# Minibinder replacements against a Pseudomonadota site-specific integrase

The site on this target, a site-specific integrase from Pseudomonadota, posed a problem of mixed chemistry. Its largely helical surface placed aromatic and aliphatic side chains beside charged and polar ones, so a binder had to cover greasy patches without stranding polar groups away from water. All structures and effects on binding were computed rather than measured, with each outcome reflecting a model's assessment of the predicted interface.

Target sequence: MKRAPSLFAYVQSYFTQYLPKQRGASVHTIRAYRDALTMLFKFVAEQRGQEIAFLQIGDIDADAVTRFLDHIEAQRSNSAATRNCRRAAIRGFFKHLLRNDLAHSQQFVRVLAIPAKKARQ

Starting minibinder, 74 residues: MSKEEKLEKLLEKVKKIVKKYKDKFKDNPEEMKEFVQNVVFAYLFFFEDAEDPESPEELQEKFLAVVEDLLSDQ

In silico complex, binder last:
């Protein structure tokens, strides 16, 4: 019996290999991306009534990401700029997934298609 | 809070989750090992607010050793 690939394998390779070693991302970028993904995964796990360790790649689809982004925007201290910042972090991770896991490519492309919101001044 | 105090608090969370779900995997040692690794990794990356991503591997090794030792005492 085979299990679906672990979300954690991709998270680990992204944060320990790709971002610091291949992209040379700054500490500030890595920290911001980790915070965004941490909030996303906690949100999805809570919505599903599920321990975060059991999350699978398929659980983080475009609908889930959209609900997360709308959720953080609805809080009084957040804005469209904050939503767009969190969206950028999520896009970076899903580009990594698309490069490494073609079996879920439709899901990843749909996440990458989530539009940015215009910031108003 | 010191680094050691944060580690102890996080490790207790990991132990609680492992104990809660260990019986689901008791008949498959390979699945148990993967489950423990996933719990340790998730709690180190998703629930700890540490700002030092360069050290997660060291903490992961420490947590895995403690949890695997806990499971072998059964």
């Amino acid at each position: 019996m085979k299990r679906a690939p672990s979300l954690f394998a991709y998270v680990q390779s992204y944060f320990t290999q790709y971002l610091p070693k291949q992209r040379g991302a700054s500490v500030h970028t890595i920290r911001a991306y980790r915070d965004a993904l941490t909030m996303l995964f906690k949100f999805v796990a809570e919505q599903r009534g599920q321990e975060i360790a059991f999350l699978q790649i398929g659980d983080i689809d475009a609908d889930a990401v959209t609900r997360f982004l709308d959720h953080i925007e609805a809080q009084r201290s957040n804005s469209a700029a904050t939503r767009n910042c969190r969206r950028a972090a999520i896009r970076g991770f899903f580009k990594h997934l698309l490069r490494n896991d073609l079996a879920h490519s439709q899901q990843f492309v749909r996440v990458l298609a989530i539009p940015a919101k215009k910031a108003r001044q | 809070m010191s680094k050691e105090e944060k580690l102890e608090k996080l490790l207790e969370k990991v132990k609680k989750i492992v104990k809660k779900y260990k019986d689901k995997f008791k008949d498959n040692p390979e699945e148990m090992k993967e489950f423990v690794q996933n719990v340790v990794f998730a709690y180190l990356f998703f629930f700890e607010d540490a700002e030092d991503p360069e050290s997660p591997e060291e903490l992961q090794e420490k947590f895995l050793a403690v949890v695997e030792d806990l499971l072998s005492d059964q």

Every replacement was made in the binder. Each mutant was built on and compared with the baseline, meaning the best design up to that point.

1. Changing valine 36 to threonine was predicted to make binding no different. Neither side chain kept a steady contact with the target from this helix 2 position, so the added hydroxyl had no evident partner there. The starting design remained the baseline.

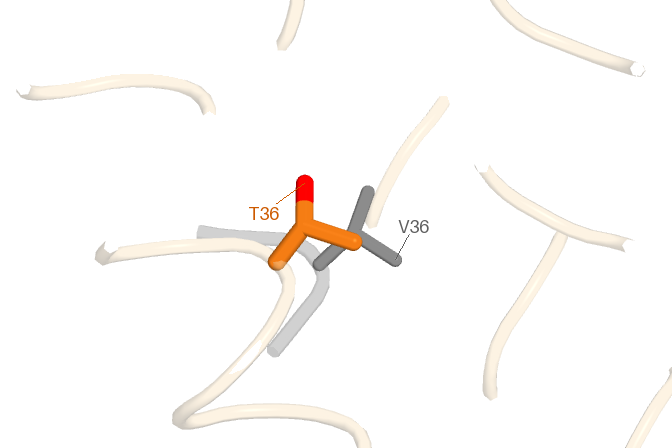
Valine 36 to threonine, with the old side chain gray and the new one orange; target residues, blue in close-ups, were too distant to be drawn. In every panel, a dashed line is a polar contact in that particular model; the discussion ignores those that don't recur across predictions.

2. Under phenylalanine 35 to glutamine and tyrosine 43 to arginine, the modelled affinity hardly moved. In helix 2, Gln35 only grazed target Phe54, against which Phe35 had packed, while Arg43 turned a marginal contact with target Glu51 into a salt bridge. Loss and gain may have cancelled, and neither replacement was kept.

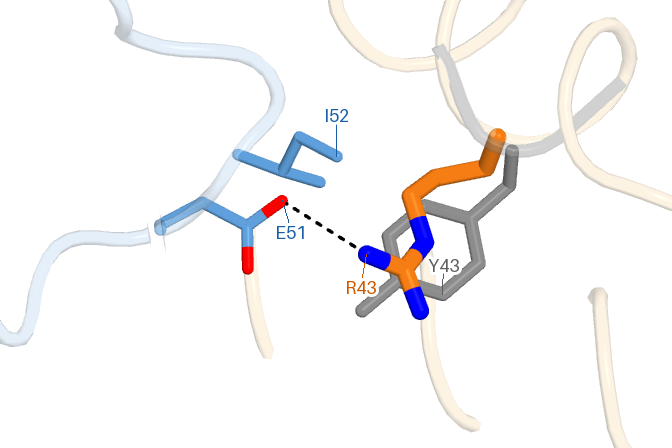
Tyrosine 43 to arginine, with target Glu51 and Ile52.

3. The mutant carrying phenylalanine 47 to asparagine and alanine 50 to valine, modelled with the target, was seemingly a stronger binder. Neither loop position had held a steady target contact before, and afterwards only Asn47 brushed target Arg34. These contacts did little to explain the gain or assign credit. Both replacements entered the baseline.

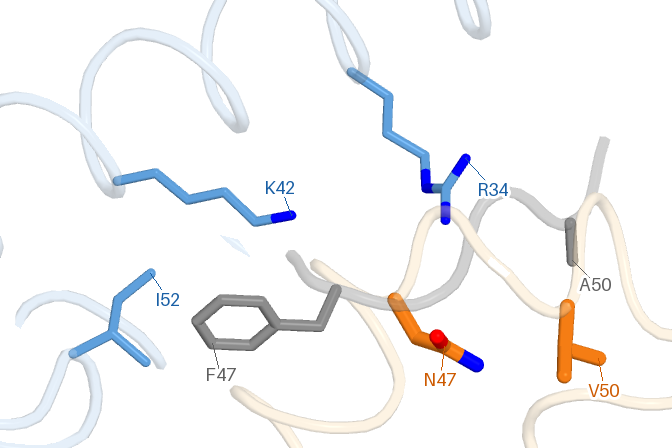
Phenylalanine 47 to asparagine and alanine 50 to valine, with target Arg34, Lys42 and Ile52.

4. The computed effect of alanine 42 to tyrosine on affinity was detrimental. In helix 2, Ala42 had lain lightly against target Phe8, Ile52 and Ala53. Tyr42 packed against Ile52, but binder Phe46 lost its backbone hydrogen bond to target Lys42. The ring was probably too bulky for the helix to sit as before, and alanine stayed.

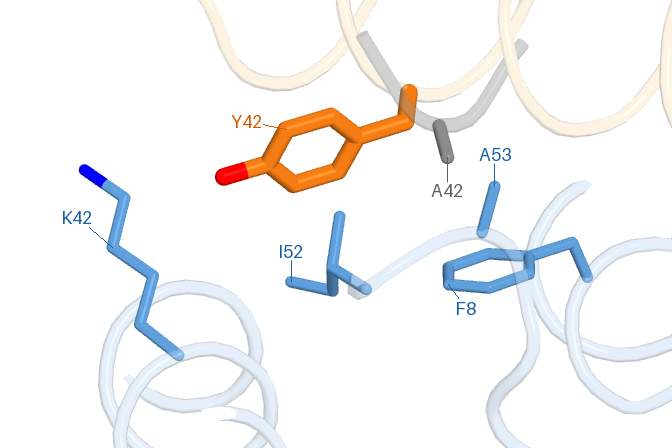
Alanine 42 to tyrosine, with target Phe8, Lys42, Ile52 and Ala53.

5. For phenylalanine 45 to tyrosine, asparagine 47 to serine and glutamine 60 to tyrosine together, predicted binding went downward. In helix 2, Phe45 had rested against target Val11, Phe15 and Arg34, while loop residue Asn47 and helix 3 residue Gln60 had only skimmed the target. The mutant could not be placed reliably, so its contacts offered no explanation and no single replacement could be blamed. It was dropped.

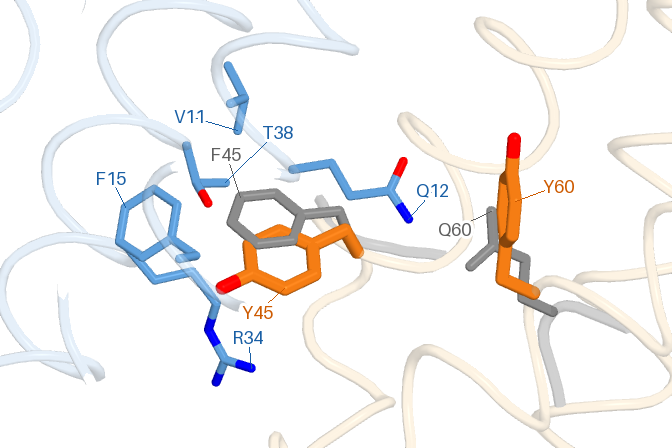
Phenylalanine 45 to tyrosine and glutamine 60 to tyrosine, with target Val11, Gln12, Phe15 and Arg34.

6. Introducing phenylalanine 46 to threonine gave an improvement in predicted binding. At the end of helix 2, Thr46 gave up contact with target Phe41 but preserved the packing against target Phe8, Thr38 and Ile52 and the backbone hydrogen bond to Lys42. Elsewhere, binder Lys13 gained a salt bridge to target Glu51, binder Asn38 hydrogen-bonded to the backbone of target Ala53, and binder Tyr43 packed against that alanine. The smaller side chain may have let its neighbours settle closer. It was carried forward.

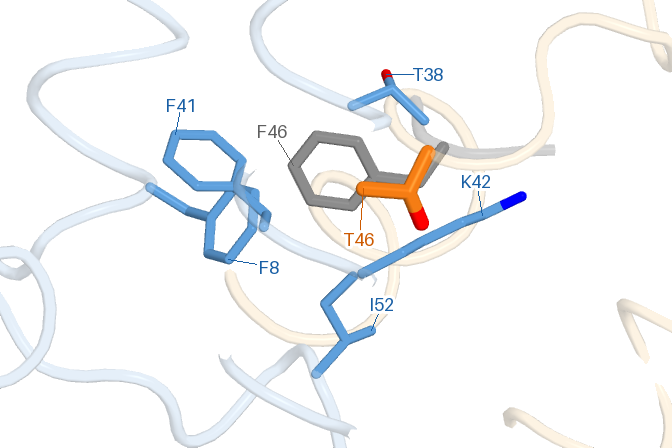
Phenylalanine 46 to threonine, with target Phe8, Thr38, Phe41, Lys42 and Ile52.

7. Changing proline 56 to valine was expected to make binding tighter. In helix 3, Pro56 had made no lasting target contact, and Val56 only grazed target Arg34. However, binder Val50 gained a backbone hydrogen bond to that arginine and binder Glu57 packed against target Thr16, although binder Phe45 lost contacts with target Thr38 and Phe41. Removing proline's backbone constraint perhaps repositioned the helix and preceding loop. This mutant became the baseline.

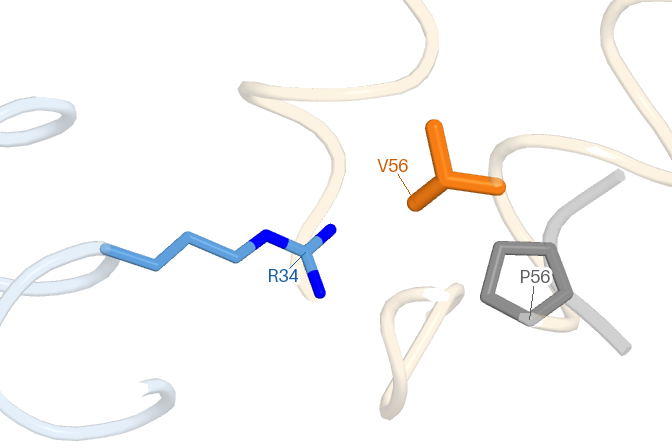
Proline 56 to valine, with target Arg34.

8. Under glutamate 34 to threonine, the computed affinity stayed about level. In helix 2, Glu34 had formed a salt bridge with target Arg3 in the starting design, but scarcely reached it in this baseline. Thr34 lost that remnant at no apparent cost and was not kept.

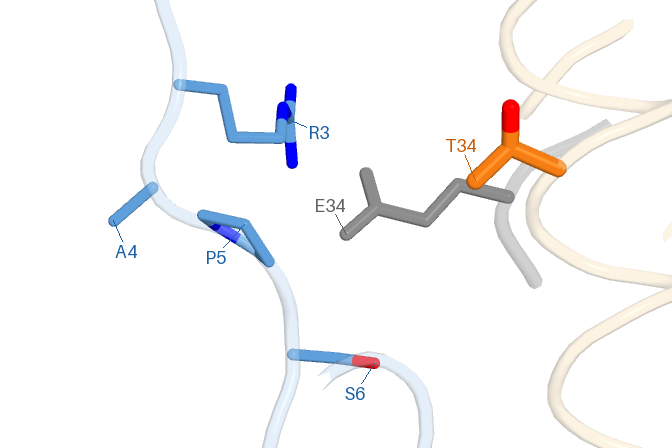
Glutamate 34 to threonine, with target Arg3, Ala4, Pro5 and Ser6.

9. The glutamate 34 to histidine mutant seemed no different as a binder when modelled. Like threonine, histidine gave up the faint contact with target Arg3 and found no steady substitute, suggesting that this position contributed little. The baseline stood.

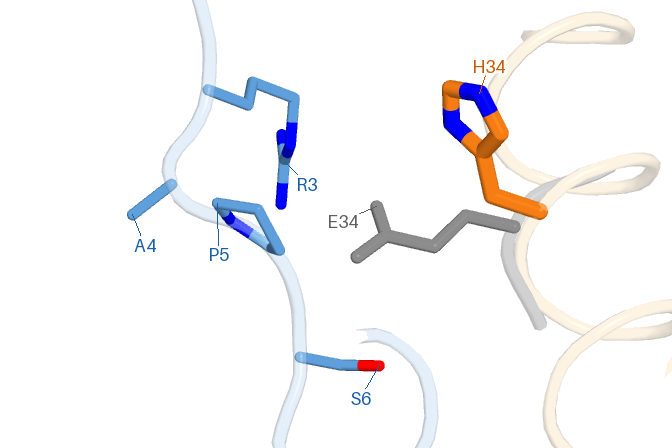
Glutamate 34 to histidine, with target Arg3, Ala4, Pro5 and Ser6.

10. The predicted effect of phenylalanine 45 to glutamate was strongly detrimental. Glu45 packed against target Val11 and Gln12 and formed a salt bridge with target Arg34, but lost the ring's contact with target Phe15. Backbone hydrogen bonds from binder Leu44 to target Arg34 and from binder Thr46 to target Lys42 also disappeared. Charge pairing, including a new bridge from binder Glu51 to target Arg31, apparently could not repay the cost of putting a carboxylate on a hydrophobic patch. Phe45 stayed.

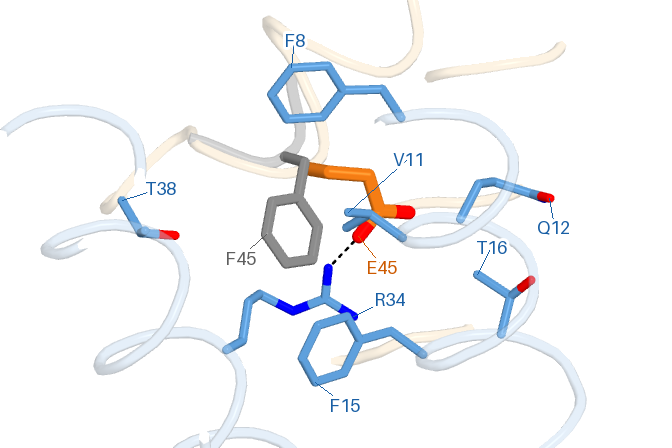
Phenylalanine 45 to glutamate, with target Val11, Gln12, Phe15 and Arg34.

11. For valine 50 to alanine, the direction of modelled binding was downward. This reversal reduced the loop residue's backbone hydrogen bond with target Arg34 to a glancing contact, and binder Glu57 left target Thr16. New packing by binder Phe45 and Pro53 did not compensate. Valine, which was retained, probably helped by shaping the loop, since its branched side chain restricts the backbone more than alanine's does.

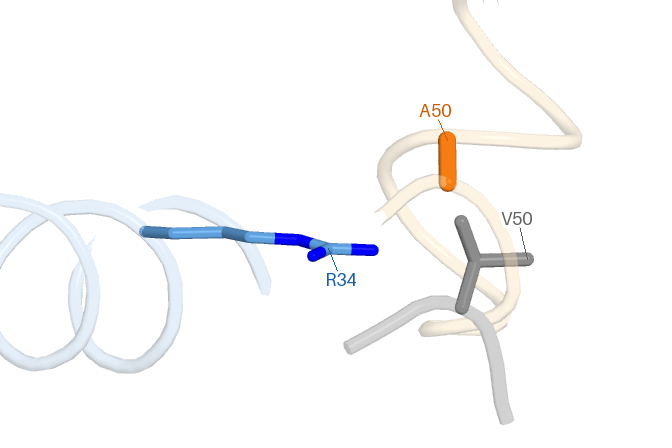
Valine 50 to alanine, with target Arg34.

12. Introducing aspartate 52 to glutamine brought no real shift in predicted binding. Both loop residues merely skimmed target Arg31 and Arg34, with glutamine also brushing Val27, so the negative charge seemed dispensable. Binder Glu51 gained a backbone hydrogen bond to target Arg34 without evident benefit, and the baseline was unchanged.

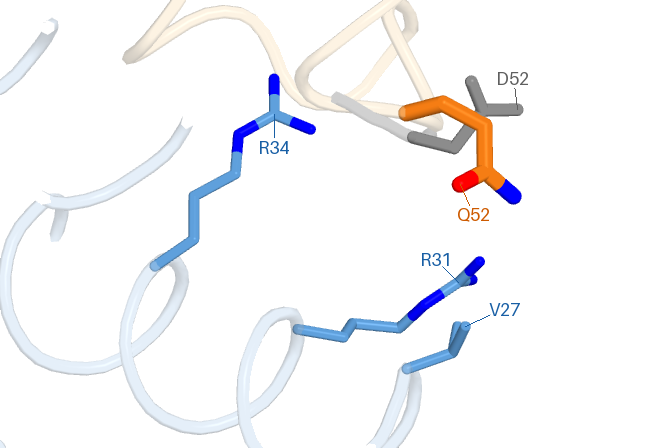
Aspartate 52 to glutamine, with target Val27, Arg31 and Arg34.

13. Changing asparagine 28 to histidine was expected to leave binding much the same. This loop position had no steady hold on the target in either form. The backbone hydrogen bond between binder Glu51 and target Arg34 appeared again, but the mutant was not adopted.

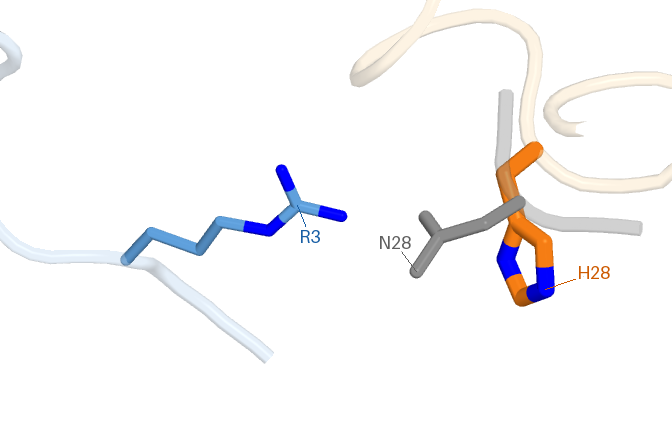
Asparagine 28 to histidine, with target Arg3.

14. Under asparagine 38 to glycine and tyrosine 43 to phenylalanine, the modelled affinity held roughly steady. In helix 2, Gly38 lost the hydrogen bond to target Ser6, and Phe43 lost the one to target Glu51 while still covering target Ile52 and Ala53. Those bonds may have been worth little in competition with water, although opposing effects could not be excluded. The pair was not kept.

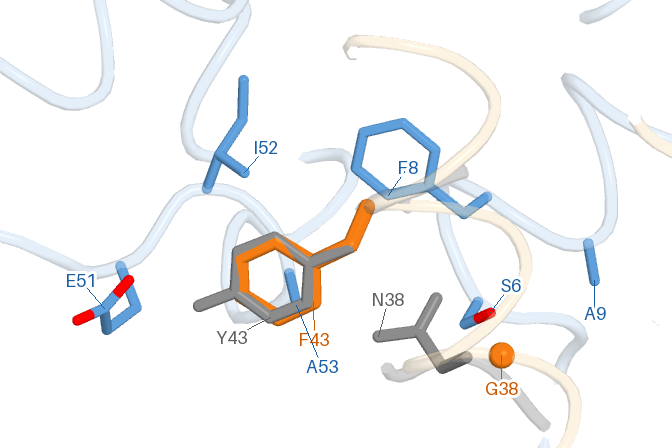
Asparagine 38 to glycine and tyrosine 43 to phenylalanine, with target Ser6, Phe8, Glu51, Ile52 and Ala53.

15. The proline 53 to isoleucine mutant, modelled in complex, was seemingly a far stronger binder. At the start of helix 3, Pro53 had leaned on target Ile30, whereas Ile53 packed against target Phe15. Binder Glu51 also gained its backbone hydrogen bond to target Arg34, but that had appeared in neutral mutants too. Hydrophobic cover for the aromatic ring was therefore the likelier cause. Ile53 joined the baseline.

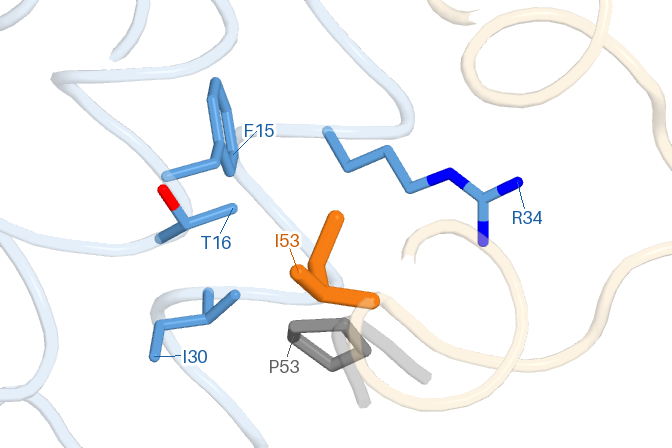
Proline 53 to isoleucine, with target Phe15, Thr16, Ile30 and Arg34.

16. The computed effect of lysine 13 to glutamate with phenylalanine 41 to asparagine was detrimental. The charge reversal in helix 1 removed the salt bridge to target Glu51. In helix 2, Asn41 offered a hydrogen bond to target Gln12 in place of aromatic packing across target Phe8, Val11 and Gln12. Either loss could have been responsible, and both replacements were discarded.

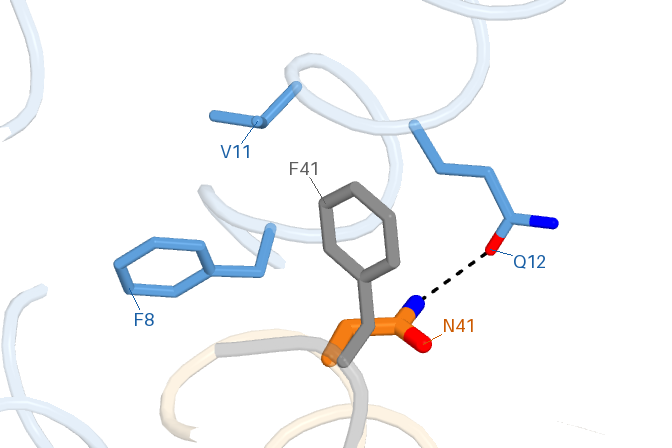
Phenylalanine 41 to asparagine, with target Phe8, Val11 and Gln12.

17. For valine 18 to alanine, valine 36 to threonine and tyrosine 43 to phenylalanine together, predicted binding went upward. Positions 18 in helix 1 and 36 in helix 2 had no steady target contact before or after. Phe43 exchanged tyrosine's hydrogen bond to target Glu51 for packing against it, and still covered target Ile52 and Ala53. Thr36 and Phe43 had each appeared in neutral mutants, and Ala18 was never tested alone, so the source of the gain remained unclear. All three were kept.

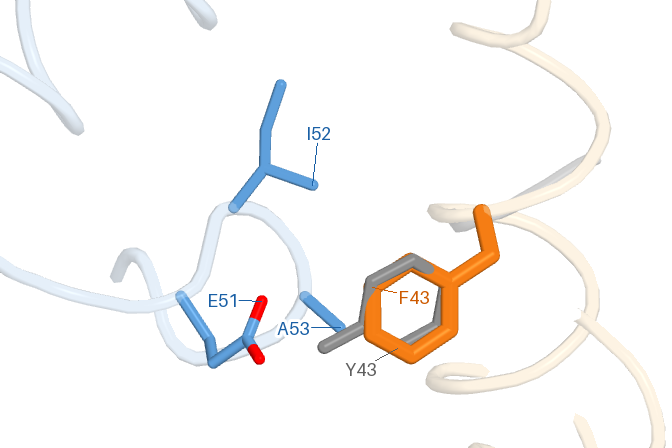
Tyrosine 43 to phenylalanine, with target Glu51, Ile52 and Ala53.

That last mutant was the best design overall, with a confidently modelled interface and far better predicted binding than the start. Its new residues were Ala18, Thr36, Phe43, Thr46, Asn47, Val50, Ile53 and Val56.

Final sequence: MSKEEKLEKLLEKVKKIAKKYKDKFKDNPEEMKEFTQNVVFAFLFTNEDVEDIESVEELQEKFLAVVEDLLSDQ

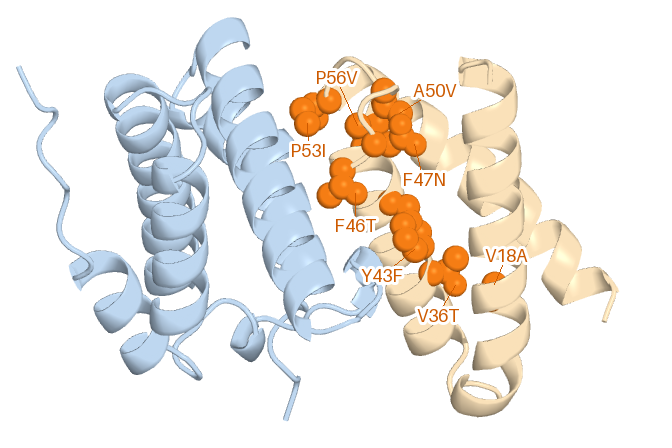
The final complex, with the target pale blue, the binder pale orange and the side chains that differed from the start as orange spheres.

The predictions favored a hydrophobic face on binder helix 2, with Phe41 and Phe45 spanning target Phe8, Val11 and Phe15, joined by a branched aliphatic residue at position 53 in helix 3. Beside those rings they favored small side chains, alanine at 42 and threonine at 46. Binder Val39 and an aromatic ring at 43 covered target Ala53, while binder Ile17, Tyr21 and Phe35 gathered around target Phe54.

Around this core, the favored design met target Arg34 through backbone hydrogen bonds from binder residues 44, 45, 47 and 50, with valine preferred at 50 and 56. Binder Lys13 paired with target Glu51, and binder Glu57 and Gln60 reached target Thr16 and Gln12. Binder positions 28, 34 and 52 were indifferent to the replacements tried. The predictions argued against bulk at 42 or 46, a carboxylate at 45, proline at 53 or 56, and giving up the positive charge at 13 together with the ring at 41.